Q: The target is a DUF6894 domain-containing protein from the Rhizobium/Agrobacterium group.

Target: MTRYFFHISQSGQTVLDHEGDEFASLDDARTNAVKAVRELVAAKIKSGLIILNEHMEVRDEADALRLIISFHEVIEGQLKR

Starting antibody Fv: VH: QVQLVQSGAEVKKPGSSVKVSCKASGGTISFLAVSWVRQAPGQGLEWMGWIFPYFGEFNYAQKFQGRVIITADESSNTAYMELNSLKSEDTAVYYCAKLRNDFSGGVLTIDGGGFDIWGQGTMVTVSS VL: DIVLTQTPLSLPVSLGDQASISCRSSQSLVDSDGDDLLHWYLQKPGQSPKLLIYKASNRASGVPDRFSGSGSGTDFTLKISRVEAEDLGVYFCSQIDNKLKSTFGAGTKLELK

Structure prediction before any mutation:
Amino acid sequence: MTRYFFHISQSGQTVLDHEGDEFASLDDARTNAVKAVRELVAAKIKSGLIILNEHMEVRDEADALRLIISFHEVIEGQLKR
Amino acid sequence: QVQLVQSGAEVKKPGSSVKVSCKASGGTISFLAVSWVRQAPGQGLEWMGWIFPYFGEFNYAQKFQGRVIITADESSNTAYMELNSLKSEDTAVYYCAKLRNDFSGGVLTIDGGGFDIWGQGTMVTVSS
Amino acid sequence: DIVLTQTPLSLPVSLGDQASISCRSSQSLVDSDGDDLLHWYLQKPGQSPKLLIYKASNRASGVPDRFSGSGSGTDFTLKISRVEAEDLGVYFCSQIDNKLKSTFGAGTKLELK
């Protein structure tokens, strides 16, 4: 089990995840991160907010950058069908 | 397939500056972690610093702190390395290289697997 | 900073020989997933370095299976089971830390006797 931290860069600010969560693998953390980004995007759409250059950074306990999830690119993948 | 193509050889005088370009094709520079690595004649490889343009993040080796500036221009899909206050010891081939990464489904994965694509190198000669 | 020590610095061989190159790290290179973040490059004369092995034992695309990497923690080995002329050049080990800083070994020159 590895602890990962899910930080969010929004509107020129970074919101730090101080607690993190434990996952058996980076793939499990990736699945969780994509789901969380989708939920955040959905909330912004419901509120009539614009999705700008926002992203989620996933880091481990050593502060190593492991994943970056682009809010914009996640939506673009959903719109191509 | 990402490719990195660097600017041509340069001859410089001590005290001047050089700015080497590294143009990406087959990929978008914003999603690449680009490092600069140099090699003096007959010597090994020396890491200088990196940039990750998507985040606007960069980091420099302590030896080059205050002399090196690494930037990227998204409109030209090009990274740059500028080295100031040149000395004869700065004579070297300068390489740009990208870190292995996987981009899929809006997710950029940094797997820590080393530098998988290198530019062809730029010879910079510093002589009086 | 993490220091990588390669031995030998020069390795004379005949074609068809087995070759073995060592890289020792001043610190463990194991990441949070248990991967060893030690990489091997070949630089042929007049060329850029080319990735051979990543994460201690994984061959990069297009790398022949006569190249193999092994080791863990602080001690790593690159082996060539049967040296060919195209394998001559300088081999570097390298690591990338959690802040994406990189260091390289001094290199091992594989050359004909």

A: All structures and outcomes here are computed predictions, not measurements.

Q: Numbering each chain sequentially, what does D to V at VL position 33 do?

A: It is predicted to be deleterious. The aspartate forms a salt bridge with target R66 and a hydrogen bond with Y4. Valine can make neither and only grazes them.

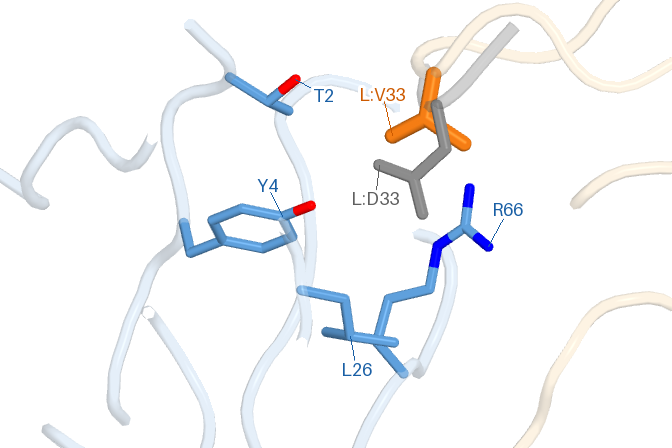
D (gray) to V (orange) at VL position 33, with target T2, Y4 and R66 (blue). The close-ups each come from a single predicted structure, whose polar contacts are dashed; the text goes by what most predictions agree on, which may be fewer bonds.

Q: And G to V at VH position 106?

A: A much weaker binder is expected. This CDR-H3 glycine hydrogen-bonds backbone to backbone with target S70. The variant cannot be placed reliably, perhaps because there is little room for a side chain.

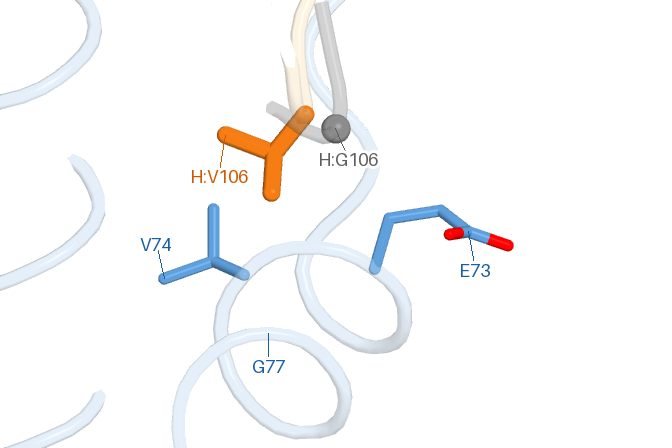
G to V at VH position 106, with target E73, V74 and G77.

Q: What about VH F to L at position 55 and V to E at 107, with VL S to H at 32 and N to L at 98?

A: The set is predicted to be strongly deleterious. In the parent, the best design so far, all four touch the target, with VH F55 against target H55, E57, L65 and I68. The new binding arrangement is uncertain, and no single swap can be blamed.

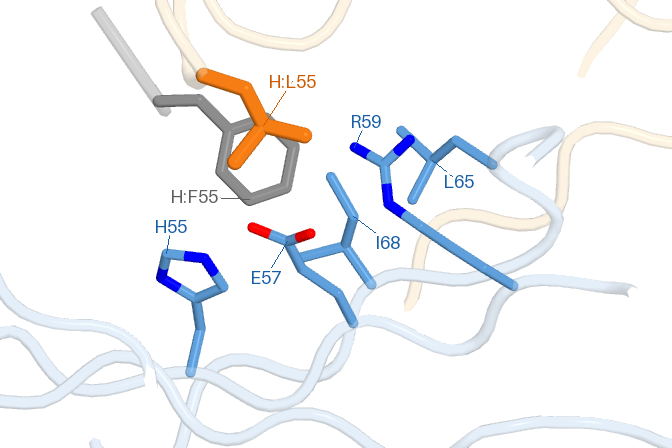
F to L at VH position 55, with target H55, L65 and I68.

Q: And F to K at VH position 55 alone?

A: It is expected to be a far weaker binder. Lysine gains a salt bridge to target E57 and hydrogen bonds to S9 and T14, but abandons H55, L65 and I68. Polar bonds apparently cannot replace the ring's packing.

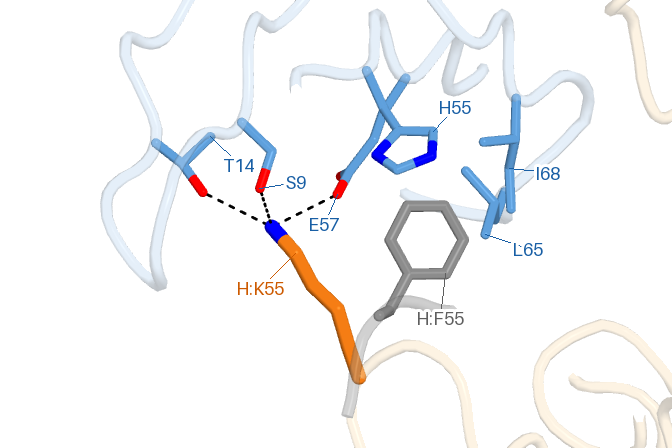
F to K at VH position 55, with target S9, T14, E57 and I68.

Q: How does G to D at VH position 105 fare?

A: The prediction is deleterious. Glycine brushes target V74, and aspartate adds only a glancing contact with R30. VL S32 loses its hydrogen bond to target R66, but the local contacts explain little.

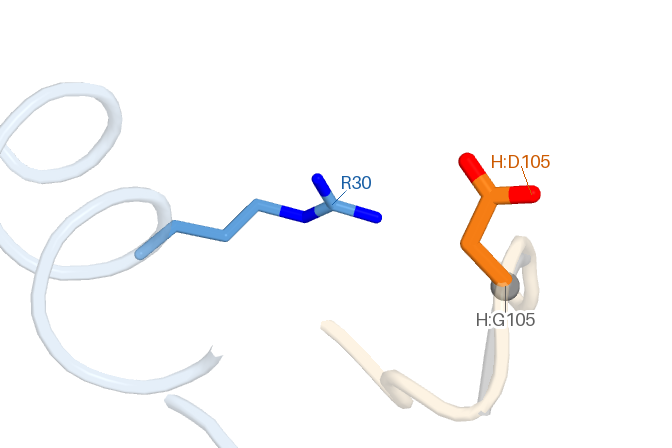
G to D at VH position 105, with target R30.

Q: What of VH E to L at position 57, D to N at 111 and F to L at 115, plus VL S to T at 32?

A: This round is expected to give a weaker binder. VH L57 escapes repulsion from target E57 but forfeits a salt bridge to R59. VL T32 keeps the hydrogen bond to target D60, losing those to T2 and R66. The other two make no lasting contact, and the cause is not isolated.

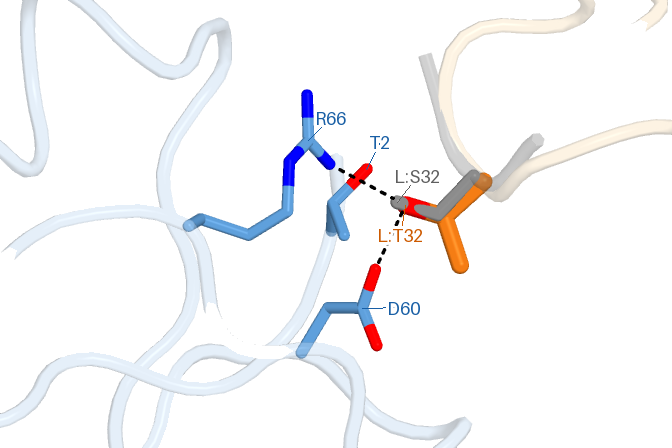
S to T at VL position 32, with target T2, D60 and R66.

Q: Suppose VH takes Y to F at position 54, F to I at 103, G to L at 106 and L to G at 108?

A: That is predicted to be highly deleterious, leaving no dependable pose. The parent's residues hydrogen-bond to target S70 and I68 and rest against H55 and E73. Crowding at VH 106 would fit the valine result, though any of the four may contribute.

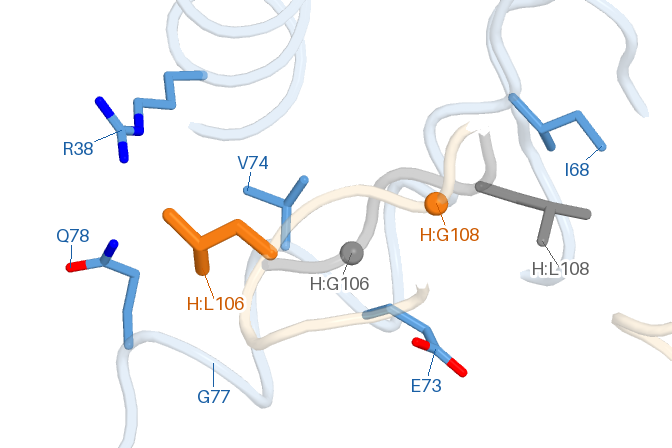
G to L at VH position 106 and L to G at 108, with target I68, E73 and V74.

Q: What does G to R at VH position 112 do?

A: It is predicted to be beneficial and joins the parent. Glycine has no stable contact, and arginine merely skims target A64. VH V107 gains packing with target L67, while VL D31 loses its salt bridge to target R66. These changes do not clearly explain the gain.

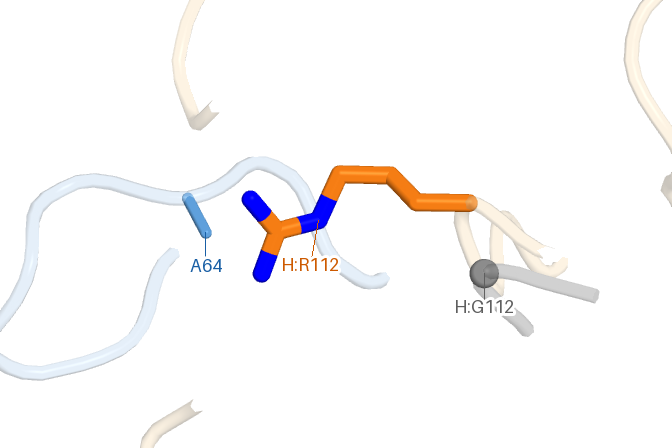
G to R at VH position 112, with target A64.

Q: And VH Y to S at position 54, F to T at 55, L to K at 108 and R to L at 112?

A: A far weaker binder is expected. Aromatic packing against target H55 and I68 disappears, the antibody shifts, and VH 106 and 108 lose their backbone bonds to target S70 and I68. Each swap's share is unknown.

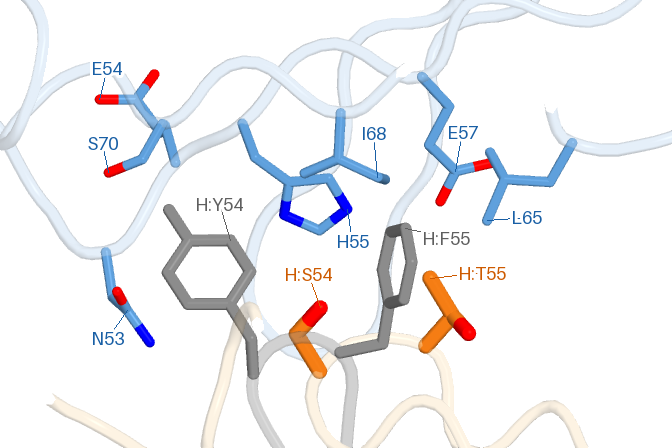
Y to S at VH position 54 and F to T at 55, with target H55, I68 and S70.

Q: How about S to V at VL position 32?

A: This is expected to be a stronger binder, and it becomes the parent. Serine's hydrogen bond to target D60 gives way to packing against T2 and D60, suggesting that a close fit matters more here than the hydroxyl.

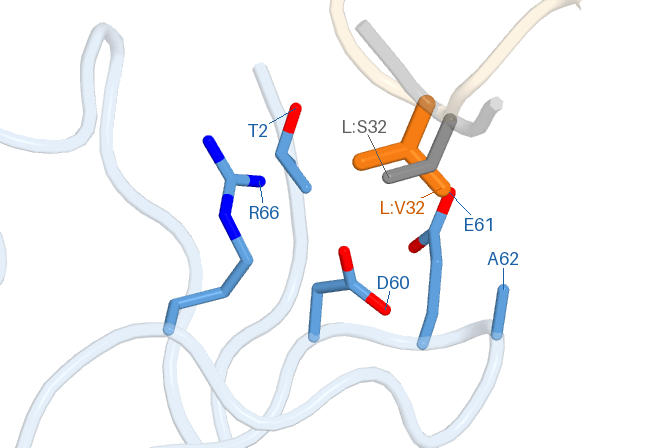
S to V at VL position 32, with target T2 and D60.

Q: What about VH Y to H at position 54, V to T at 107 and T to N at 109, with VL D to Y at 33?

A: Together they are predicted to be strongly deleterious. The VH residues keep most contacts, while VL Y33 trades the salt bridge with target R66 for hydrogen bonds to Y4 and R66. The lost charge may matter, as with valine there, but so may the other swaps.

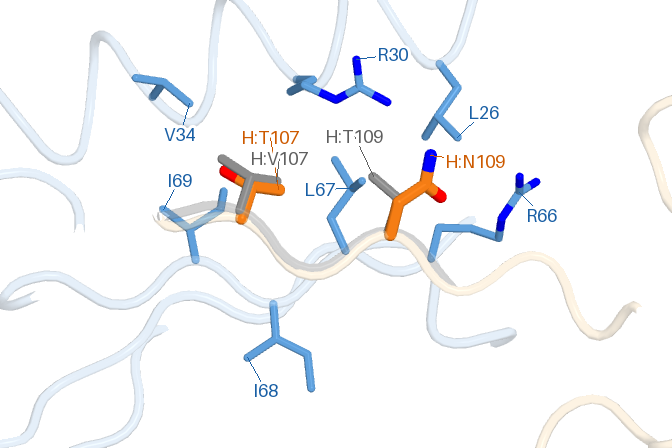
V to T at VH position 107 and T to N at 109, with target R30, L67 and I69.

Q: And VH V to I at position 34, E to K at 57, N to S at 101 and T to E at 109?

A: The round is predicted to be beneficial, and all four carry forward. VH K57 turns repulsion from target E57 into a salt bridge. VH E109 still lies against target L67 and adds L26 and a salt bridge to R30, though near the acidic D27. The other two have no persistent target contact.

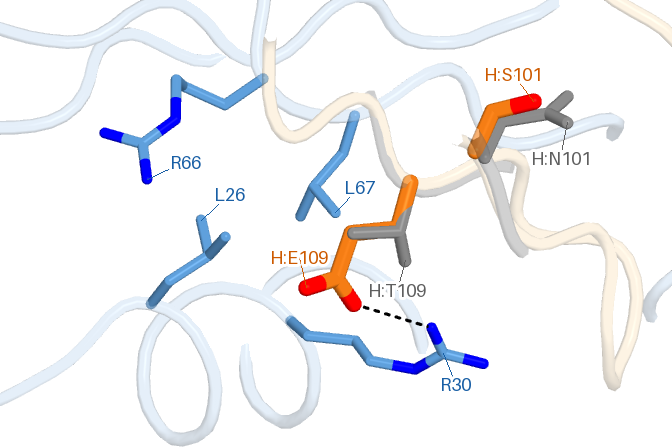
T to E at VH position 109 and N to S at 101, with target L26, R30 and L67.

Q: What happens with I to Q at VH position 110?

A: A weaker binder is expected. The backbone bond to target R66 survives, but packing against L65 and I68 goes. Polar glutamine probably suits this hydrophobic patch poorly.

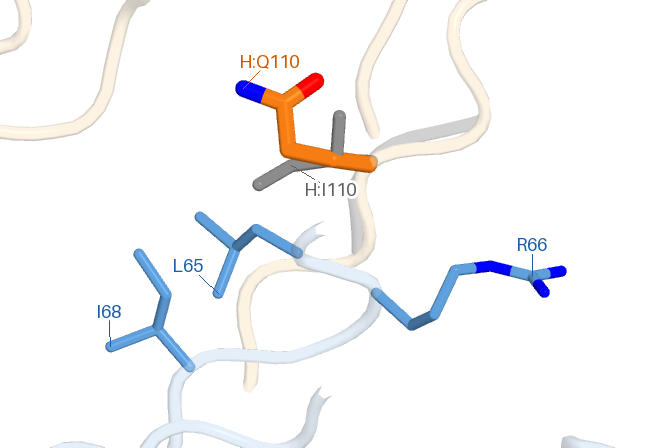
I to Q at VH position 110, with target L65, R66 and I68.

Q: And VH F to R at position 55, S to Y at 104 and G to D at 106, with VL N to L at 98?

A: The combination is predicted to be deleterious. VH R55 takes over VH K57's salt bridge to target E57 but sits near the target's positive R59. The other swaps lose hydrogen bonds to target R30, S70 and A62, respectively. Any could contribute.

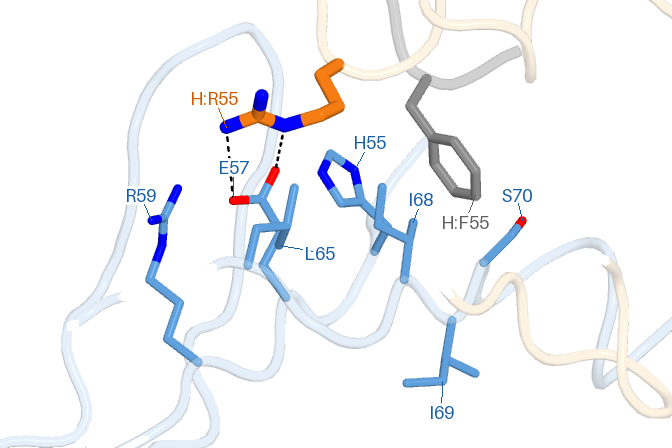
F to R at VH position 55, with target E57, R59 and I68.

Q: What does E to T at VH position 109 do?

A: It is predicted to be neutral, so the parent keeps glutamate. Threonine retains target L67, shedding L26, the R30 salt bridge and the repulsion from D27. The earlier gain may therefore owe more to VH K57, though that swap is never isolated.

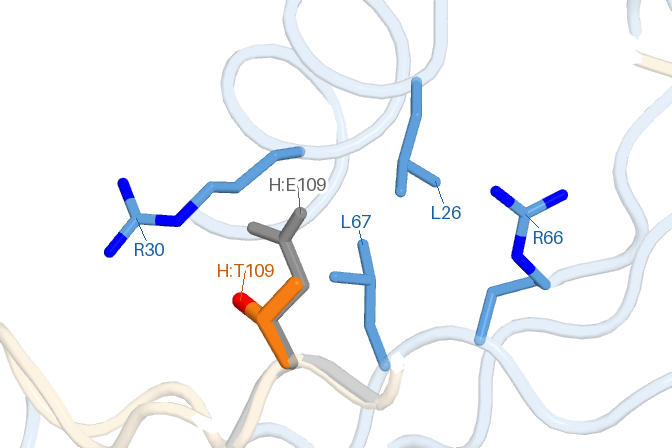
E to T at VH position 109, with target L26, R30 and L67.

Q: Which design is best overall?

A: The one with VH I34, K57, S101, E109 and R112 and VL V32, expected to be a much stronger binder than the start.

Its sequence: VH: QVQLVQSGAEVKKPGSSVKVSCKASGGTISFLAISWVRQAPGQGLEWMGWIFPYFGKFNYAQKFQGRVIITADESSNTAYMELNSLKSEDTAVYYCAKLRSDFSGGVLEIDRGGFDIWGQGTMVTVSS VL: DIVLTQTPLSLPVSLGDQASISCRSSQSLVDVDGDDLLHWYLQKPGQSPKLLIYKASNRASGVPDRFSGSGSGTDFTLKISRVEAEDLGVYFCSQIDNKLKSTFGAGTKLELK

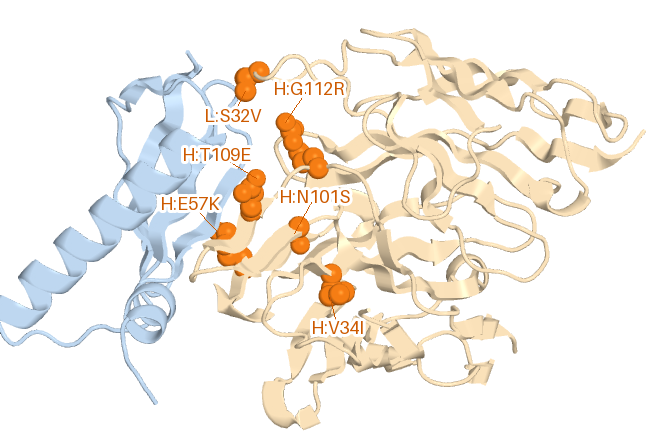
The final complex, with the target pale blue, the binder pale orange and changed side chains as orange spheres.

Q: What does this target want from a binder?

A: The predictions favor a CDR-H3 whose backbone pairs with target S70, I68 and R66 through VH G106, L108 and I110, with hydrophobic side chains covering target L65 and I68. They favor aromatics at VH 54 and 55, probably a positive charge at VH 57, a small nonpolar residue at VL 32, and an acid at VL 33 facing target R66. VH 109 accepts threonine or glutamate. They disfavor replacing the glycines at VH 105 and 106, or trading the packing at VH 55 and 110 for polar side chains.